# Nanobody substitutions against a Thauera response regulator receiver

This site posed a mixed chemical problem: a binder had to cover nonpolar side chains on two helices and a neighbouring loop while accommodating the acidic and amide groups among them. The target was a response regulator receiver from Thauera, and the binder was a nanobody (VHH). All structures and binding effects described here were computed and would require experiments to confirm them.

Target sequence: MRILIVDDDPFAGQVAAAILEELGHDTMLCENAPDAAAQLGEGGNVDLIVCDMNMPLISGIELFRELRAQDCRIPFVLLSGDDAAGLLAAEPGLDACVLKDGDLDNNLARAVERIARVRAA

Starting nanobody: QVQLVESGGGLVQAGGSLKVSCAASGRIFRTYNFAWFRQAPGKEREFVSGILYDGDTYYADSVKGRFTISRDNTKNTVSLQMDSLKPEDTAVYYCAAKSVLAGATLNLDSMQYWGQGTQVTVSS

Structure prediction before any mutation:
């Protein structure tokens, strides 16, 4: 898949990119929500969005809501430092909410591979 | 939904200056591109100026060097400073908005949201 990664911390974005590229996906990085929206508006055939919750000015969940308001249906995985279950309960339209902890590589890989299988079916 | 409210229109002498402003409601202002259009009596609505989410600006040839568009991402406002005004600038000025997700083209047919307009009248 072509995966857009959105994280205001370039190091955290590169870590997520490395995890997903090891699984055979192509990644693109954006450091904020407006730049991510602009990338999506260019029609670059993005298959999945992986977005950090905590970003300055526009949060990951606010970006998700704007995307859905504009009829963008690209699958969306939210990364959170805490309360991933609570965030998913508050926004059940998310395709996943993945906890950013010491097991991020396994948690993110499981979520993304599940989404990849659903799209292939 | 984006709601747009223009203000600052009025009567001004030729050669004078006027600033029109557009207040946008919504906490995602930063993911929108904006433009000013104008419509003179008996004419079609025409592009005046545009500003993208990243600050890039565009101007119609008839207003280059006289008009300056700006945006304030903390106040959620877009402004058009109009200097060296001419009677030909007399029109209703409309603020328009388009999601960045819908692309960067700021023509009449591509804009998603419109204000009700503000009258600018330039007397000789």
């Amino acid at each position: 898949m072509r995966i857009l990664i959105v994280d205001d911390d370039p190091f955290a974005g590169q870590v997520a990119a490395a995890i997903l590229e090891e699984l055979g996906h192509d990644t693109m990085l954006c450091e904020n929500a407006p730049d991510a929206a602009a990338q999506l508006g260019e029609g670059g055939n993005v298959d999945l969005i992986v977005c950090d919750m905590n970003m300055p000015l526009i949060s990951g969940i606010e970006l998700f809501r704007e995307l859905r308001a504009q009829d963008c249906r690209i699958p969306f995985v939210l990364l959170s430092g805490d309360d991933a279950a609570g965030l998913l309960a508050a926004e059940p339209g998310l395709d996943a909410c993945v906890l950013k902890d010491g097991d991020l590589d396994n948690n993110l890989a499981r979520a993304v591979e599940r989404i990849a299988r659903v799209r292939a079916a | 939904q984006v709601q747009l409210v223009e203000s600052g229109g009025g009567l001004v002498q030729a050669g004078g200056s006027l600033k029109v402003s557009c207040a946008a409601s919504g906490r995602i202002f930063r993911t929108y591109n904006f433009a000013w259009f104008r419509q003179a009596p008996g004419k079609e609505r025409e592009f005046v100026s545009g500003i993208l989410y990243d600050g890039d600006t565009y101007y119609a040839d008839s207003v280059k060097g006289r008009f300056t568009i700006s945006r304030d991402n903390t106040k959620n406002t877009v402004s058009l400073q109009m200097d060296s005004l001419k009677p030909e600038d007399t029109a209703v000025y409309y603020c328009a908005a388009k999601s960045v997700l819908a692309g960067a083209t700021l023509n009449l047919d591509s804009m998603q949201y419109w204000g009700q307009g503000t009258q600018v009248t330039v007397s000789s």

Numbering is sequential along each chain, without an antibody numbering scheme. All substitutions were made in the nanobody, and each mutant was compared with the parent sequence, meaning the best design up to that point.

## Mutant 1

I28Y + T31Y + Q112D replaced Ile28 and Thr31 of CDR1, which lay against target Glu66 and Pro34 respectively, and Gln112 of CDR3, which hydrogen-bonded to target Gln70. The combination was predicted to diminish binding sharply. No reliable binding mode emerged; two added rings may have crowded CDR1.

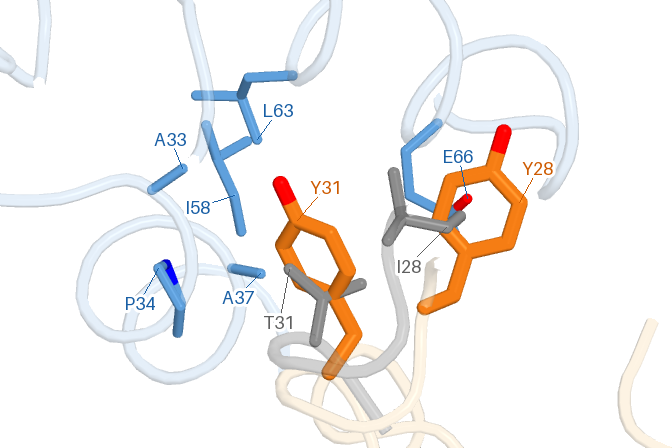
T31Y and I28Y near target Pro34, Ile58 and Glu66, with old side chains gray, new ones orange and target residues blue. Throughout, dashed lines are the polar contacts of just the one model drawn; the text follows the consensus of the predictions, so the two can differ.

## Mutant 2

R30K + T31S altered CDR1, where Arg30 rested on target Leu57 and Ile58, and Thr31 on target Pro34. This mutant was far inferior by the score and could not be placed with confidence. Serine lacks threonine's methyl group, which may have mattered beside proline.

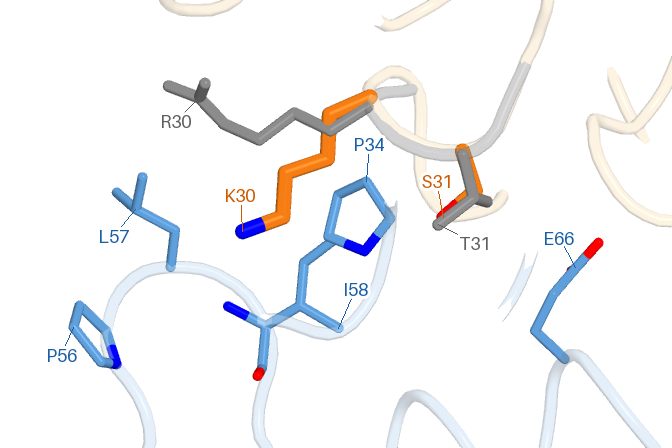
R30K and T31S, superposed on the parent pose, near target Pro34, Leu57 and Ile58.

## Mutant 3

Y53L + S99E + L101M reached two loops. In CDR2, Tyr53 covered target Pro34, Asp35 and Ala38 and hydrogen-bonded to Asp35. In CDR3, Ser99 touched target Gln70, while Leu101 nestled among target Ala37, Leu40, Leu67 and Gln70. The set was expected to reduce affinity greatly. Its pose was uncertain, but leucine cannot supply tyrosine's hydrogen bond, and glutamate may have been repelled by target Glu66.

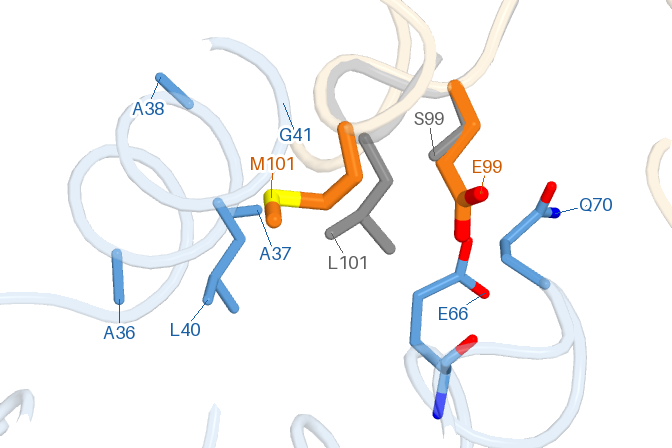
L101M and S99E, superposed on the parent pose, near target Ala37, Leu40, Glu66 and Gln70.

## Mutant 4

T31D + Y32H + Y53H changed the binder's contacts with target Pro34 and Asp35, along with Tyr32 of CDR1, which hydrogen-bonded to target Glu66 and Gln70. These substitutions were predicted to be strongly deleterious, and no dependable complex resulted. Aspartate plausibly suited the nonpolar proline poorly, and histidine has less reach than tyrosine.

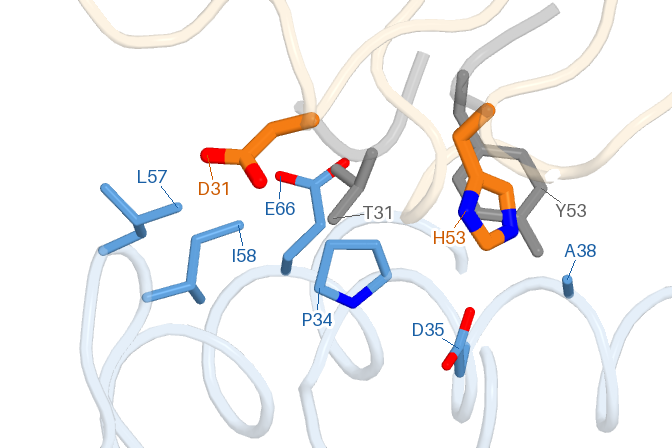
Y53H and T31D near target Pro34, Asp35 and Ala38.

## Mutant 5

R30K + T31Y + Y53G replaced the residues facing the target's Leu57–Ile58 loop, Pro34 and Asp35. Predicted binding fell steeply, and the orientation was unresolved. Glycine removed an entire aromatic contact, although its share of the loss could not be separated.

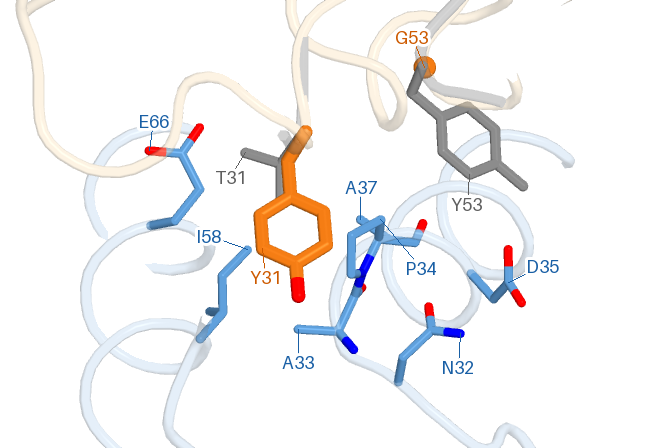
T31Y and Y53G, superposed on the parent pose, near target Pro34, Asp35 and Ile58.

## Mutant 6

Y53R + L101S exchanged the ring over target Pro34 and Asp35 and the leucine against target Leu40 and Leu67. The pair proved far inferior by the score, with no trustworthy pose. Serine probably could not cover the nonpolar patch that leucine had occupied.

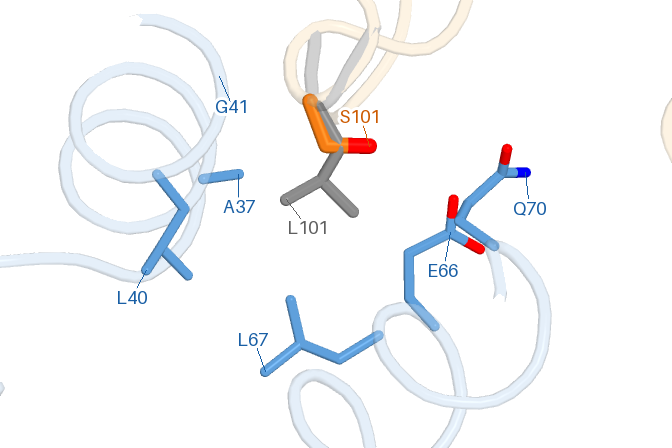
L101S, superposed on the parent pose, near target Ala37, Leu40 and Leu67.

## Mutant 7

R30L + G55E + T105S replaced Arg30, on target Leu57 and Ile58, plus Gly55 in CDR2 and Thr105 in CDR3, neither of which made lasting contact. The mutant was predicted to boost binding greatly and became the parent sequence. Leu30 touched the same target residues, while Glu55 and Ser105 stayed off the interface. An uncharged side chain likely matched this hydrophobic loop better, though R30L was not tested alone.

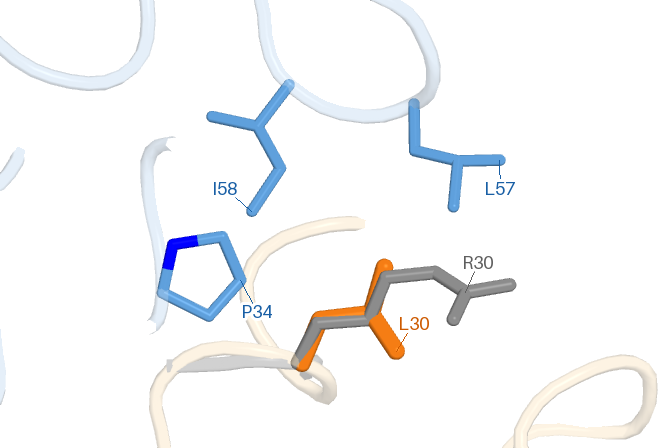
R30L near target Pro34, Leu57 and Ile58.

## Mutant 8

T31I + A102L + A104N changed Thr31, on target Pro34, and two CDR3 alanines without persistent contacts. The result was predicted to be neutral, so the parent sequence was retained. Ile31 additionally reached target Ala37 and Ile58, Leu102 grazed target Gln70, and Asn104 found no steady partner. The contacts did not explain why the extra packing brought no gain.

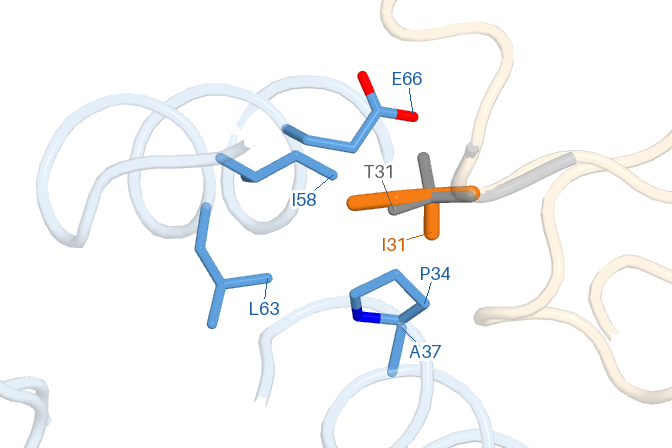
T31I near target Pro34, Ala37 and Ile58.

## Mutant 9

R27Q + S99L + V100S replaced CDR1's Arg27, salt-bridged to target Glu62, and CDR3's Ser99 and Val100, the former on target Gln70 and the latter on target Ala37 and Ala38. A large reduction in affinity was expected, and docking was ambiguous. Losing both a charge pair and valine's nonpolar surface may have contributed.

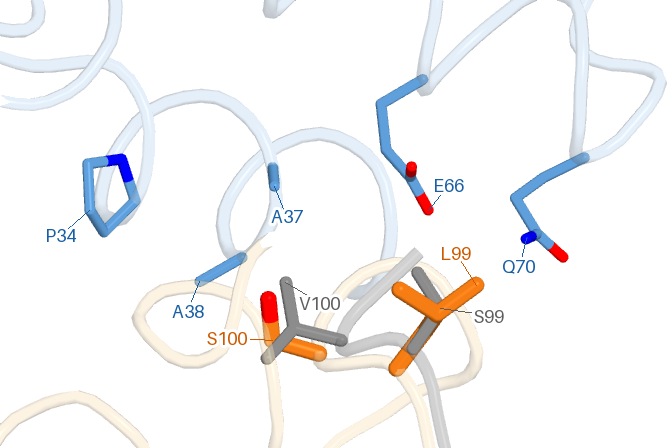
V100S and S99L near target Ala37, Ala38 and Gln70.

## Mutant 10

I28F + Y53W + G103P altered Ile28, now only brushing target Glu66, Tyr53, bonded to target Asp35, and CDR3's Gly103, which skimmed target Gly41. Together they were predicted to be highly deleterious. No convincing pose was obtained; tryptophan lacks tyrosine's hydroxyl, and proline may have distorted CDR3.

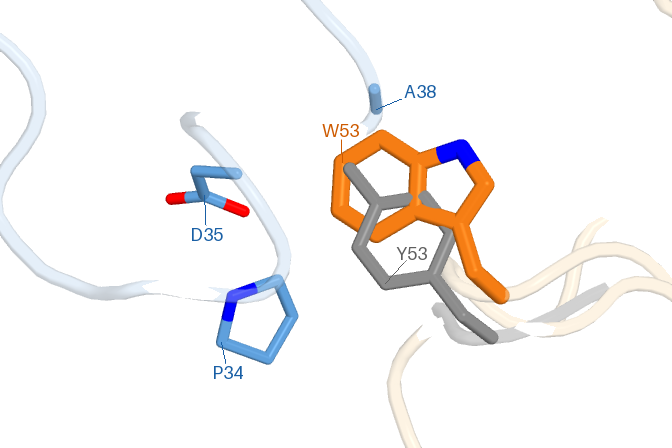
Y53W near target Pro34, Asp35 and Ala38.

## Mutant 11

T31L + A102Y enlarged Thr31, on target Pro34, and Ala102, which had no stable partner. This pair was expected to enhance affinity and was carried forward. Leu31 spanned target Pro34, Ile58 and Glu66. Tyr102 lay against target Gln70 and hydrogen-bonded to it, including to its backbone, while binder Leu101 lost a contact with target Glu66. Added packing, the new hydrogen bonds or both could have accounted for the gain.

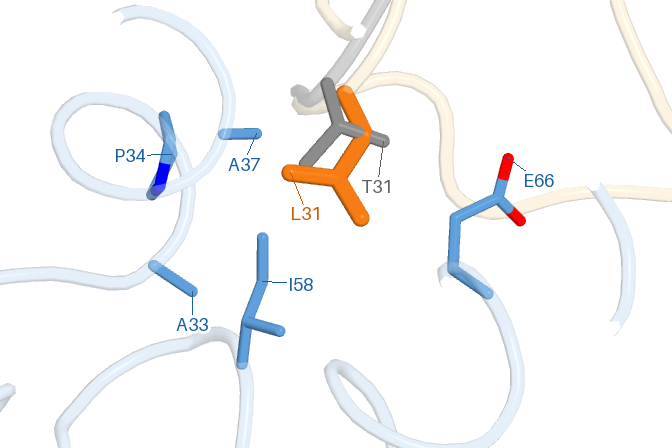
T31L near target Pro34, Ile58 and Glu66.

## Mutant 12

Y32L + V100W + Y102H replaced both tyrosines bonded to target Gln70, and the valine on target Ala37 and Ala38. The mutant was predicted to diminish binding severely and lacked a well-defined pose. Leucine could not keep Tyr32's hydrogen bonds, and tryptophan may have been too bulky against the helix.

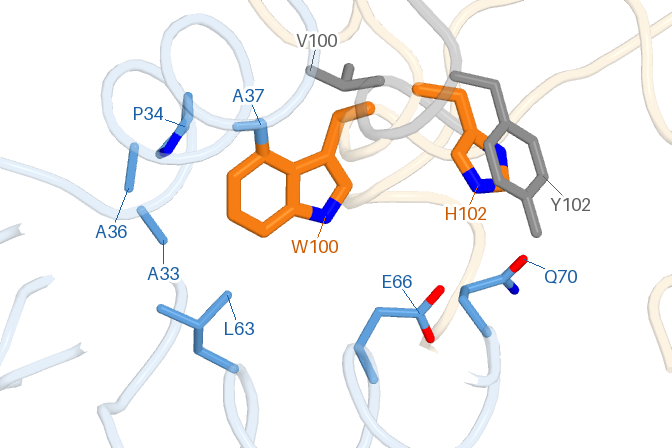
V100W and Y102H near target Pro34, Ala37 and Gln70.

## Mutant 13

L31V + Y53S + Y102V shortened the residues on target Pro34 and Ile58, on Asp35, and on Gln70, respectively. By the score, this design was far inferior. Val31 traded target Ile58 for Ala37, Ser53 lost steady contact, and Val102 scarcely reached target Gln70. Binder Ser99 and Leu101 gained contacts with target Glu66, apparently too little to offset the loss of both tyrosines.

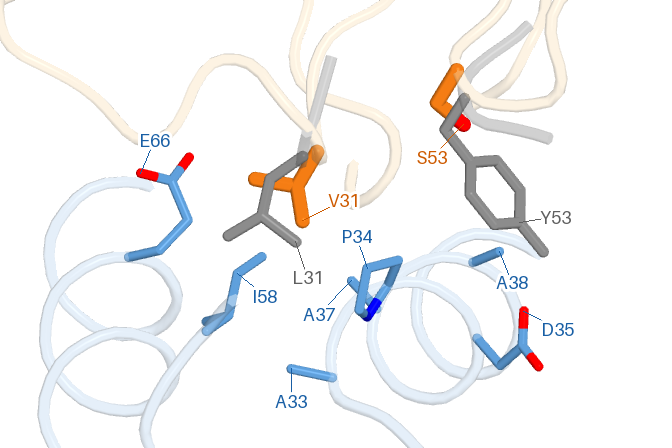
L31V and Y53S near target Pro34, Asp35, Ala37 and Ile58.

## Mutant 14

I28F + L30I + S99H changed Ile28, by then on target Ile58 and Glu62, Leu30, on target Leu57 and Ile58, and Ser99, on target Gln70. The combination was predicted to be beneficial and became the parent sequence. Phe28 extended to target Glu66 and Ile30 to target Pro34. His99 packed against target Glu66 and Gln70 and hydrogen-bonded to Glu66, while binder Tyr32 lost its bonds to both. Histidine seemingly took over part of that polar role as CDR1 broadened its packing. The presence of I28F here suggested that it was not inherently harmful in mutant 10.

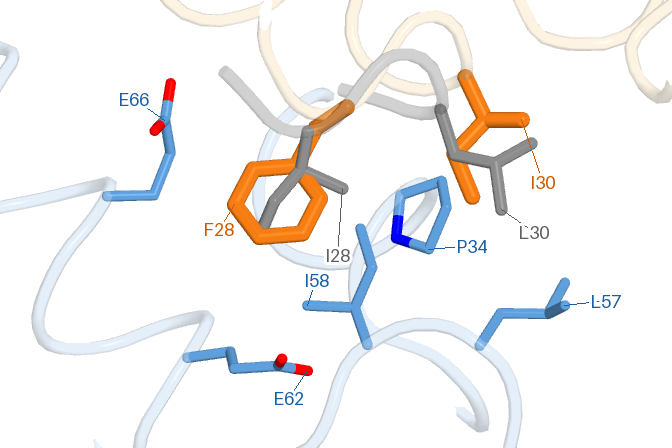
I28F and L30I near target Pro34, Leu57, Ile58, Glu62 and Glu66.

## Mutant 15

L31R + Y32L + G103N replaced Leu31, on target Pro34, Ile58 and Glu66, and two marginal contacts: Tyr32 by target Glu66 and Gln70, and Gly103 by target Gly41. Affinity was expected to drop markedly, and no placement was credible. Arginine may have brought charge and excess length into a largely nonpolar space.

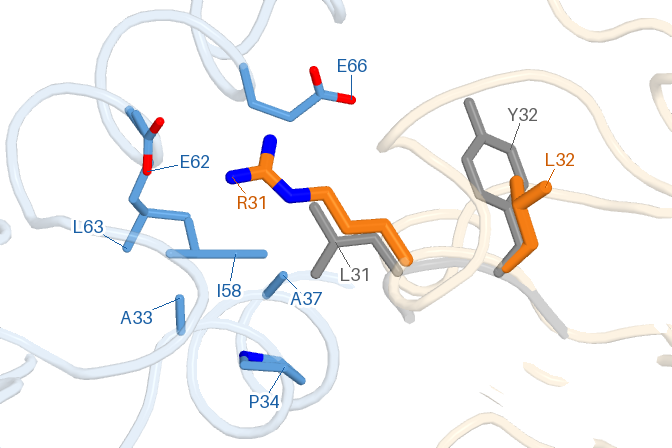
L31R and Y32L, superposed on the parent pose, near target Pro34, Ile58 and Glu66.

## Mutant 16

Y32N + V100M + Y102Q changed the lightly engaged Tyr32, Val100 on target Ala37 and Ala38, and Tyr102, bonded to target Gln70. The set was predicted to be strongly deleterious. Asn32 made no lasting contact, yet Met100 added target Pro34 and Gln102 preserved the hydrogen bonds. Binder Arg27 also gained a salt bridge to target Glu66, and binder Gln112 a bond to target Gln70. These contacts did not explain the loss.

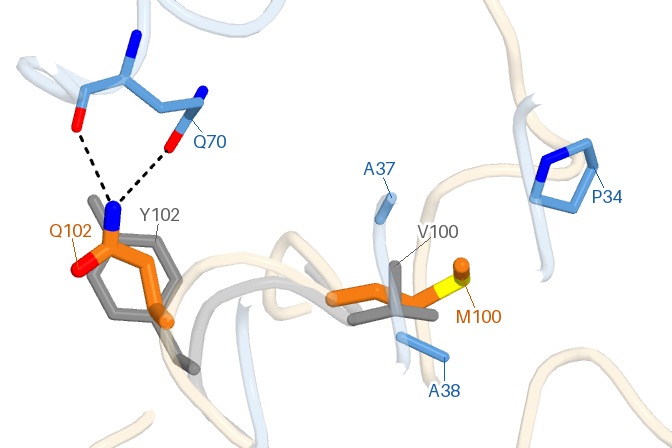
V100M and Y102Q near target Pro34, Ala37, Ala38 and Gln70.

## The resulting design

Mutant 14 was best overall, carrying I28F + R30I + T31L + G55E + S99H + A102Y + T105S. It was far superior to the starting nanobody by the score, and its interface was modelled with confidence.

Final sequence: QVQLVESGGGLVQAGGSLKVSCAASGRFFILYNFAWFRQAPGKEREFVSGILYDEDTYYADSVKGRFTISRDNTKNTVSLQMDSLKPEDTAVYYCAAKHVLYGASLNLDSMQYWGQGTQVTVSS

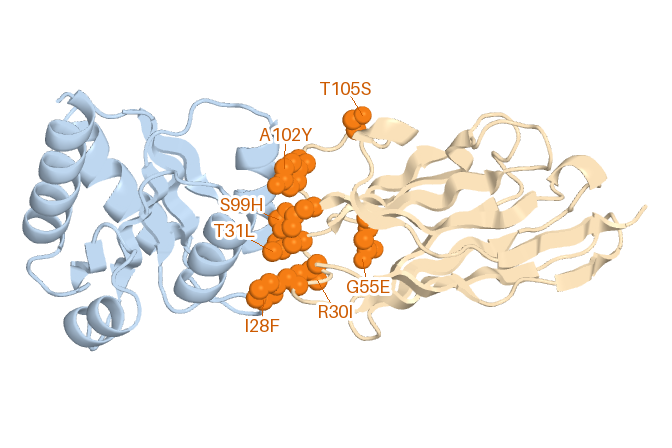
The final complex, with the target pale blue, the binder pale orange and side chains differing from the start as orange spheres.

## What the predictions favored

The predictions favored hydrophobic side chains in CDR1: phenylalanine at 28, leucine or isoleucine at 30, and leucine at 31, together covering target Pro34, Leu57, Ile58 and the adjacent glutamates. In CDR2, they favored Tyr53, combining packing with a hydrogen bond to target Asp35. In CDR3, compact Val100 suited target Ala37 and Ala38, Leu101 covered target Leu40 and Leu67, and the polar rings of His99 and Tyr102 engaged target Glu66 and Gln70, respectively.

Designs fared poorly whenever they replaced binder Tyr32, Tyr53, Val100 or Leu101, or introduced a charge or tyrosine at 31. Because substitutions always came in groups, these are patterns to avoid rather than isolated effects, and extra contacts alone did not ensure better predicted binding.